# Editing a nanobody against a bacterial glutathione peroxidase

Target, a bacterial glutathione peroxidase: MRFLLNLWPLSLALAGCDSRVVDAQPTSDAGFHAQSCRDLRGQDVDLGQFQGQVLLVVNVASHCGYTSQYTGLEKLHQQYKDRGFSVIAFPCNDFGGQEPGGADEIEQTCRVNYGATFPVMEKVVVSDGSGQSPIFAEFAKSTGVLPKWNFGKYLVDQQGNAVAFFGSSVKPTAGEVTDRIDGLLAASGPDATKD

Starting nanobody, numbered sequentially like the target: EVQLQASGGGLVQAGGSLRLSCAASGSSFRVLRMAWYRQSPGKERELVAKSWSFGTLYADSVKGRFTISNDAAKNTVDLQMNSLKPEDTAVYYCNAYIRKLIGGKKVYEDVWGQGTQVTVSS

Backbone model:
Amino acid sequence: MRFLLNLWPLSLALAGCDSRVVDAQPTSDAGFHAQSCRDLRGQDVDLGQFQGQVLLVVNVASHCGYTSQYTGLEKLHQQYKDRGFSVIAFPCNDFGGQEPGGADEIEQTCRVNYGATFPVMEKVVVSDGSGQSPIFAEFAKSTGVLPKWNFGKYLVDQQGNAVAFFGSSVKPTAGEVTDRIDGLLAASGPDATKD
Amino acid sequence: EVQLQASGGGLVQAGGSLRLSCAASGSSFRVLRMAWYRQSPGKERELVAKSWSFGTLYADSVKGRFTISNDAAKNTVDLQMNSLKPEDTAVYYCNAYIRKLIGGKKVYEDVWGQGTQVTVSS
């Protein structure tokens, strides 16, 4: 039995610069977990450790009009972290040059100024082209969208599939975001592995 | 082959404490996370707590009473169980999610310990 697709009637996105909400069908190829990155201090991170969690993966910047979304991202993280959820942030300088600094400046913004406790990774290139993060290339393949500004948000299911994208103007705590997180967590996640 | 050895179970009165310990041993592996699960008679195995490089997670039924801690250098995980209740009676299983490199390729697997009985009497 397949769960129904809950498509609300007006799924129209005549996207100019930034799509607000885009839903994607989950796949079984577990793309996110197969990727690697480094944390903000340059240590290898195996993304396989997030298997079984719902993730909100966000491109962030320290000098953006949306940088105050760190507060909402932390609120979302704290609300759901004990139910198998995490926010993951990737600093990115592609949009307006608004993340020019290194790890110390980035940590000052996220940890000290905004109190964020969720994972913050190394700075990456999001935009299509040479040097693009394989993580964001795979997200674009799965959802059909790349972020066109800071604070684009991908919802990743427990199997590592990007299943939704939320544009920069969608607040982290908006109903569009929390309803989808609730839906993924209520689906009971992965089946118990047989021993 | 990677093996998990768990210890520390036993019989305790309600309100008491126990500490479970688990160590992963073997060659050519990296531990990505370690966890404790439990299974009561007639019930499915359930997550109790897990620990990885970015945090911990606890089942609602044990929050505030149980504490998971790990030593990544030793590949060990402990579960401190305080304020034990009869409902905590179960076989407790250590779990590790590991990565191996086989021919340069990442291979992921869950490894399970044999289980240790915890019995909490009224």

Structures and effects on binding are all a prediction model's estimates, presumably reasonable but not measured.

## Round 1: F54W and Y97E

F54W in CDR2, paired with Y97E in CDR3, is disfavored by the calculation. In the starting nanobody, Phe54 rests against the target's Val45, Gln49, Phe50, Pro119 and Met121, a largely hydrophobic patch, while Tyr97 grazes the target's Gly48 and Gln51. The variant has no reliable pose. Tryptophan may be too bulky, or glutamate's charge unwelcome, but the effects cannot be separated. The starting design remains the parent sequence.

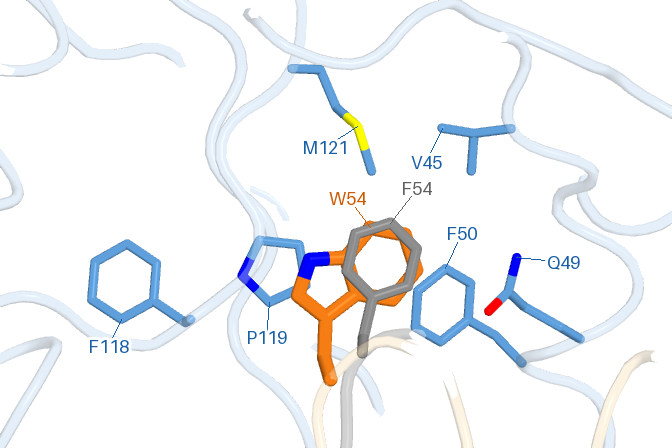
F54W near the target's Val45, Phe50, Pro119 and Met121, with the old side chain gray, the new one orange and target residues blue. Each close-up shows one of several predicted models, with close polar atoms joined by dashes; the description keeps to bonds found in a majority of the models.

## Round 2: S53L

S53L in CDR2 leaves predicted binding about the same. Ser53 hydrogen-bonds to the target's Gln49, whereas leucine only brushes Asp39, Val45 and Gln49. The serine's bond appears dispensable, or else these light contacts make up for it. The parent sequence keeps Ser53.

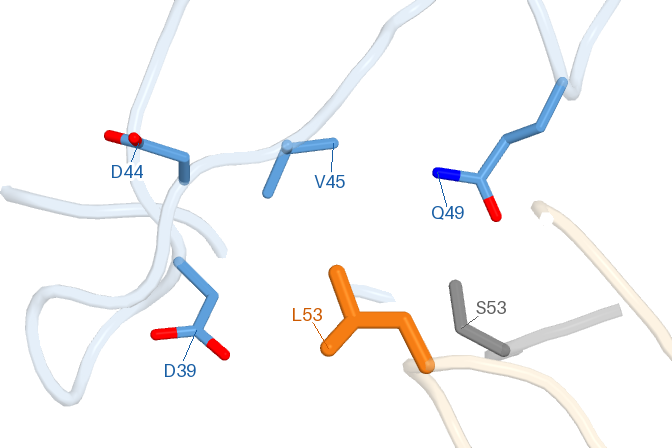
S53L beside the target's Asp39, Val45 and Gln49.

## Round 3: K106D

With K106D in CDR3, the nanobody is predicted to bind worse. Lys106 lightly touches the target's Gln35, Ser36 and Asp46, and the aspartate variant cannot be placed with confidence. Reversing the charge near Asp46 plausibly turns attraction into repulsion. Lys106 stays.

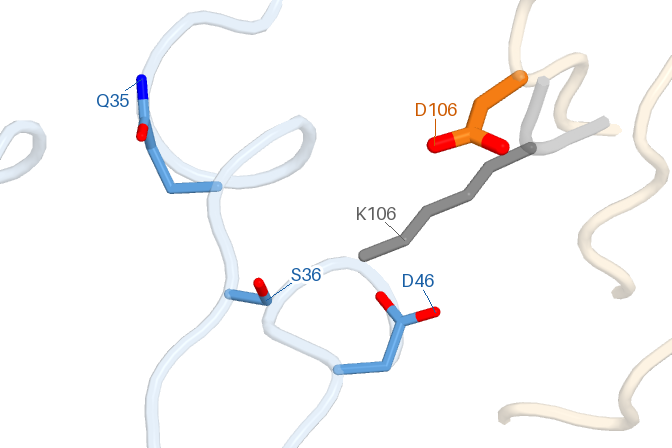
K106D with the target's Gln35, Ser36 and Asp46.

## Round 4: Y97F

The calculation favors Y97F in CDR3. Tyrosine makes only glancing contact with the target's Gly48 and Gln51, and phenylalanine does likewise while also reaching Gln49. Removing the hydroxyl may spare a polar group from being shielded from water without a partner, though the contacts change too little to establish this. The edit enters the parent sequence.

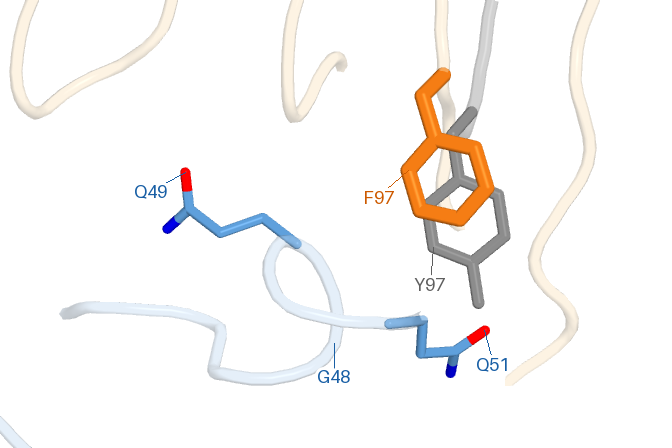
Y97F next to the target's Gly48, Gln49 and Gln51.

## Round 5: R30W

R30W in CDR1 makes little difference to the calculation. Neither arginine nor tryptophan holds a steady target contact here, but the pose shifts. The binder's Leu57 now packs against the target's Lys81 and its Phe97 against Gln49, while Phe54 loses Gln49. These changes may roughly cancel, and Arg30 is retained.

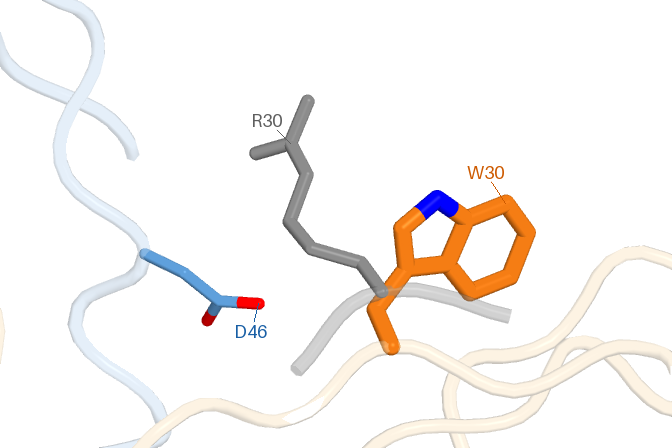
R30W and the target's Asp46.

## Round 6: F54K

F54K in CDR2 is predicted to bind far worse. The ring that covers the target's Val45, Gln49, Phe50, Pro119 and Met121 gives way to a flexible, charged chain, and no dependable pose emerges. Burying a charge on this mostly nonpolar surface is probably costly, as is losing the ring. The edit is dropped.

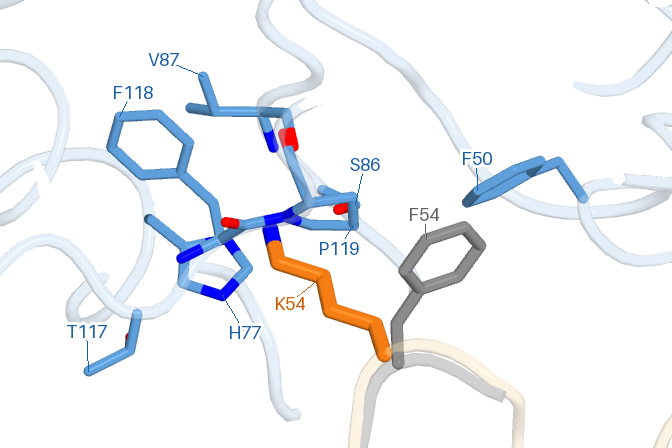
F54K, laid onto the earlier design's pose, among target residues including Phe50, Val87, Phe118 and Pro119.

## Round 7: S53D and F54W

The CDR2 pair S53D and F54W is strongly disfavored by the calculation. The parent sequence has Ser53 bonded to the target's Gln49 and Phe54 on the hydrophobic patch, while the variant's placement is uncertain. Since leucine is tolerated at 53, losing the serine's bond seems an insufficient explanation. Aspartate could be repelled by the target's Asp39, or tryptophan could crowd the patch, but neither edit is tested alone. Both are discarded.

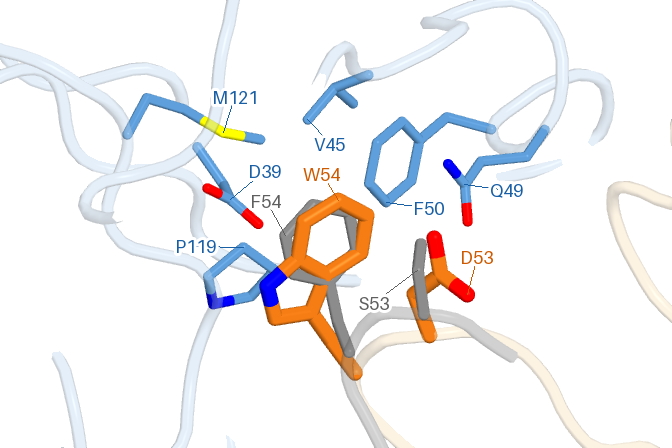
S53D and F54W near the target's Asp39, Val45, Gln49, Phe50, Pro119 and Met121.

## Round 8: R33Q

R33Q in CDR1 is predicted to bind better. Arg33 hydrogen-bonds to the backbone of the target's Gln49, and glutamine bonds to the backbone of both Gln49 and Gln51. A shorter, neutral amide that can donate and accept hydrogen bonds seems well matched to this stretch of main chain.

Elsewhere, the binder's Leu32 gains packing on the target's Gly48, its Asn95 bonds to Lys194, and its Lys106 bonds to the Ala34 backbone. The binder's Trp52 and Tyr108 lose packing on Phe50 and Asp46, respectively. Gln33 joins the parent sequence.

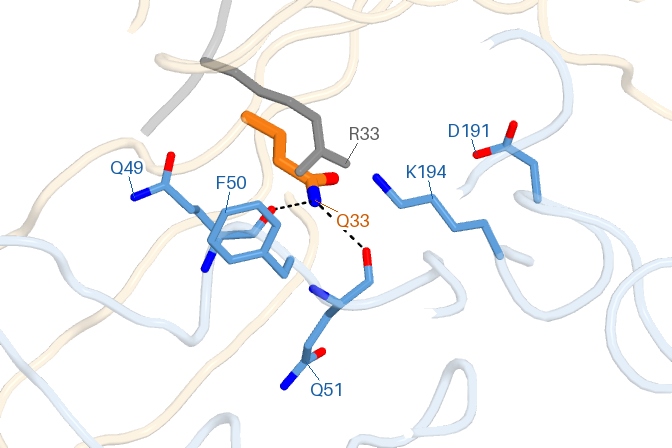
R33Q with the target's Gln49, Phe50, Gln51 and Lys194.

## Round 9: T56S

T56S, which removes a methyl group in CDR2, is favored by the calculation. Neither residue touches the target consistently, and the neighboring Leu57 stops packing on the target's Asp82. The contacts do not explain the gain. Ser56 is carried forward.

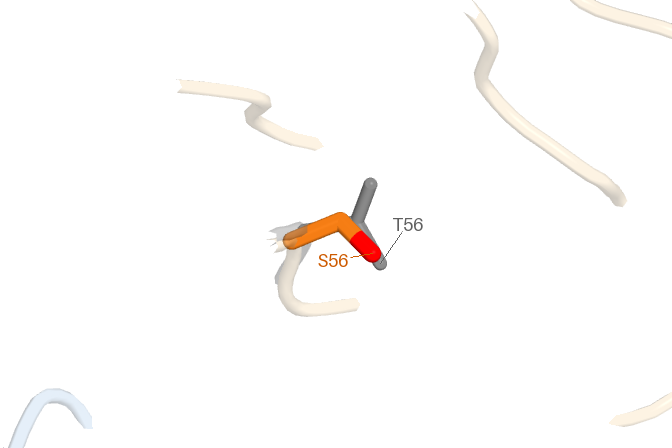
T56S, with no target residue close enough to be drawn.

## Round 10: F54I

The calculation strongly disfavors F54I in CDR2. Phenylalanine's fit against the target's Val45, Gln49, Phe50, Pro119 and Met121 is replaced by no trustworthy pose. Isoleucine is also nonpolar, so hydrophobicity alone appears insufficient: its shorter, branched shape probably cannot cover the surface as a flat ring does. Phe54 remains.

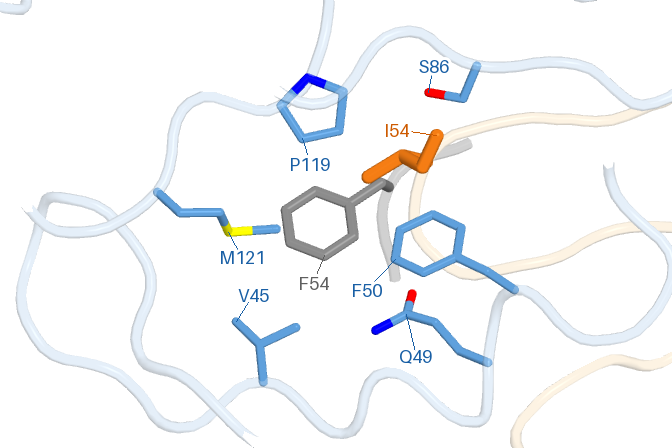
F54I near the target's Val45, Phe50, Pro119 and Met121.

## Round 11: K50G

Carrying K50G in CDR2, the nanobody is predicted to bind much worse. Neither lysine nor glycine has a persistent target contact, yet distant interactions disappear. The binder's Arg30 loses a salt bridge that it has by now formed with the target's Asp44, and its Lys106 loses hydrogen bonds to Ser36 and the Ala34 backbone. Glycine may loosen the structure supporting the binding loops. The parent sequence is unchanged.

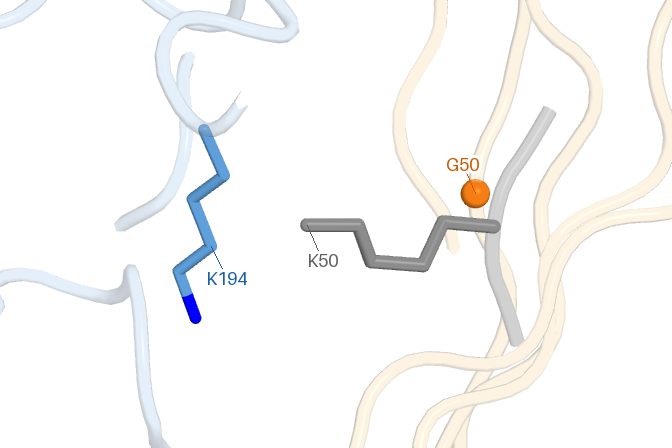
K50G and the target's Lys194.

## Round 12: I102G and E109D

Together, I102G and E109D in CDR3 are favored by the calculation. Neither position contacts the target steadily, before or after. However, the binder's Arg30 moves its salt bridge from the target's Asp44 to Asp46 and packs there, and its Arg99 gains a hydrogen bond to the His33 backbone. The binder's Lys106 gives up bonds to the backbone of Ala34 and Gln35.

A flexible glycine and a shorter acid may let the loop settle differently, though neither can be credited individually. Both pass into the parent sequence.

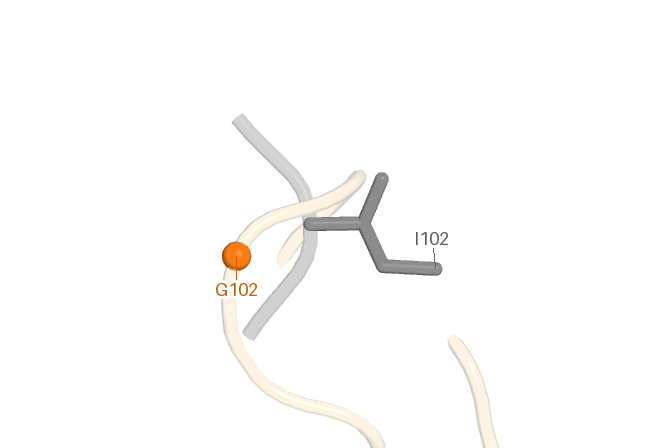
I102G, with no target residue near enough to show.

## Round 13: W52M and F97H

W52M in CDR2 with F97H in CDR3 is predicted to bind far worse. Trp52 packs against the target's Gln53, which methionine scarcely reaches. His97 preserves phenylalanine's packing on the target's Gln51 and adds a hydrogen bond to the Gly48 backbone.

The binder's Lys106 and Tyr108 gain contacts, but its Arg30 loses packing on the target's Asp46, and its Gln33 and Arg99 lose their bonds to the backbone of Gln51 and His33, respectively. New hydrogen bonds apparently do not offset these losses and the missing tryptophan ring. Either edit could be responsible, and neither is kept.

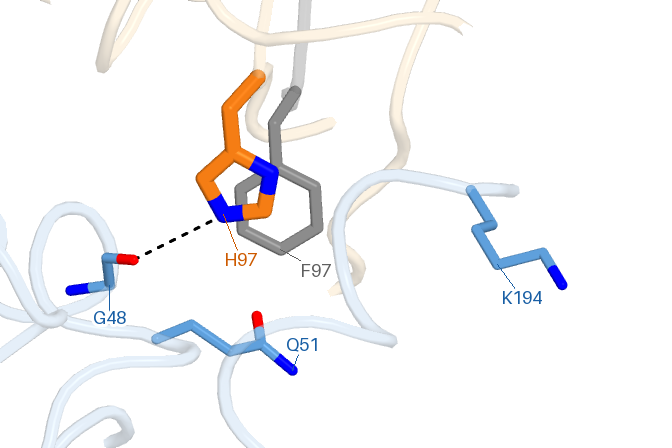
F97H beside the target's Gly48, Gln51 and Lys194.

## Round 14: F54M and D110Q

The calculation disfavors the combination of F54M in CDR2 and D110Q in CDR3. Methionine packs against the same target residues as phenylalanine and adds a hydrogen bond from its own backbone to Gln49. Asp110 rests against the target's Lys194, whereas glutamine only skims Thr193 and Lys194. The binder's Leu32 also loses packing on Gln49.

Removing an acid beside a lysine could be the cost, as could exchanging a rigid ring for a flexible chain. The pairing leaves this open, and the parent sequence stands.

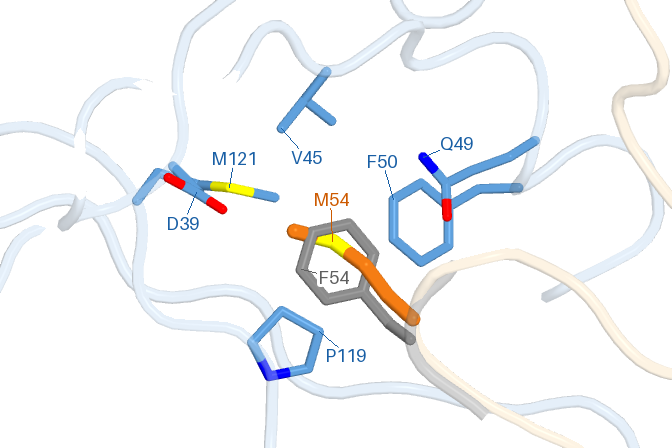
F54M with the target's Val45, Gln49, Phe50, Pro119 and Met121.

## Round 15: R99Y

R99Y in CDR3 is heavily disfavored by the calculation. Arg99 forms a salt bridge with the target's Asp46 and a hydrogen bond to the His33 backbone, while neutral tyrosine merely grazes Asp46. The binder's Arg30 also loses its hold on that aspartate. Its Lys106 picks up a salt bridge to Asp46 and a bond to the Ala34 backbone, but seems a poor substitute for the arginines. Arg99 is retained.

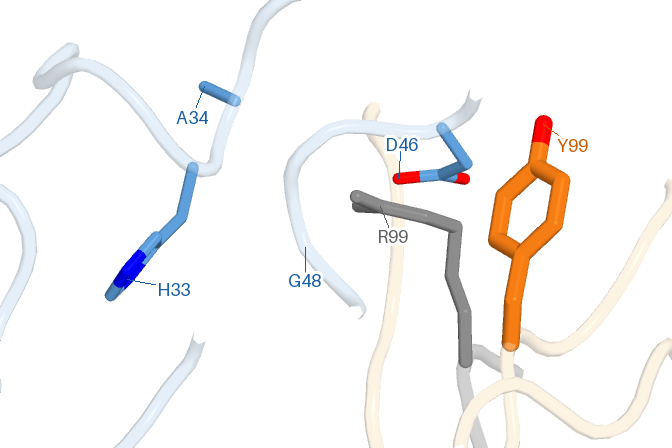
R99Y near the target's His33, Ala34, Asp46 and Gly48.

## The final design

The best design is the one from round 12, carrying R33Q, T56S, Y97F, I102G and E109D. It is predicted to bind far better than the starting nanobody, with a confidently modelled interface.

Final sequence: EVQLQASGGGLVQAGGSLRLSCAASGSSFRVLQMAWYRQSPGKERELVAKSWSFGSLYADSVKGRFTISNDAAKNTVDLQMNSLKPEDTAVYYCNAFIRKLGGGKKVYDDVWGQGTQVTVSS

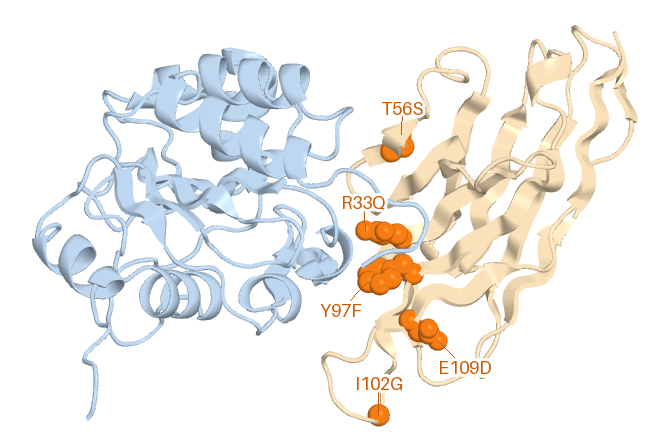
The final complex, with the target pale blue, the binder pale orange and side chains that differ from the start as orange spheres.

## What this target wants from a binder

The predictions favor phenylalanine at binder position 54, covering the target's patch of Val45, Phe50, Pro119 and Met121. They also favor positive charge around the target's Asp46, supplied by Arg99 and, in the final pose, Arg30. Along the target's Gly48 to Gln51, they prefer a neutral hydrogen-bonding glutamine at binder position 33 and phenylalanine over tyrosine at 97, with Leu32 packing alongside.

Other modelled contacts join the binder's Trp52 to the target's Gln53, Lys63 to Asp82, Tyr108 to the His33 backbone and Asp110 to Lys194, though none of these positions is tested alone. Smaller side chains are favored away from the contact surface at binder position 56 and, as a pair, at 102 and 109.

The calculations argue against lysine or isoleucine at binder position 54, tyrosine at 99 and an acid at 106. They also disfavor glycine at 50, even though the binder's Lys50 ends up near the like charge of the target's Lys194, so a residue without a steady contact is not necessarily free to change.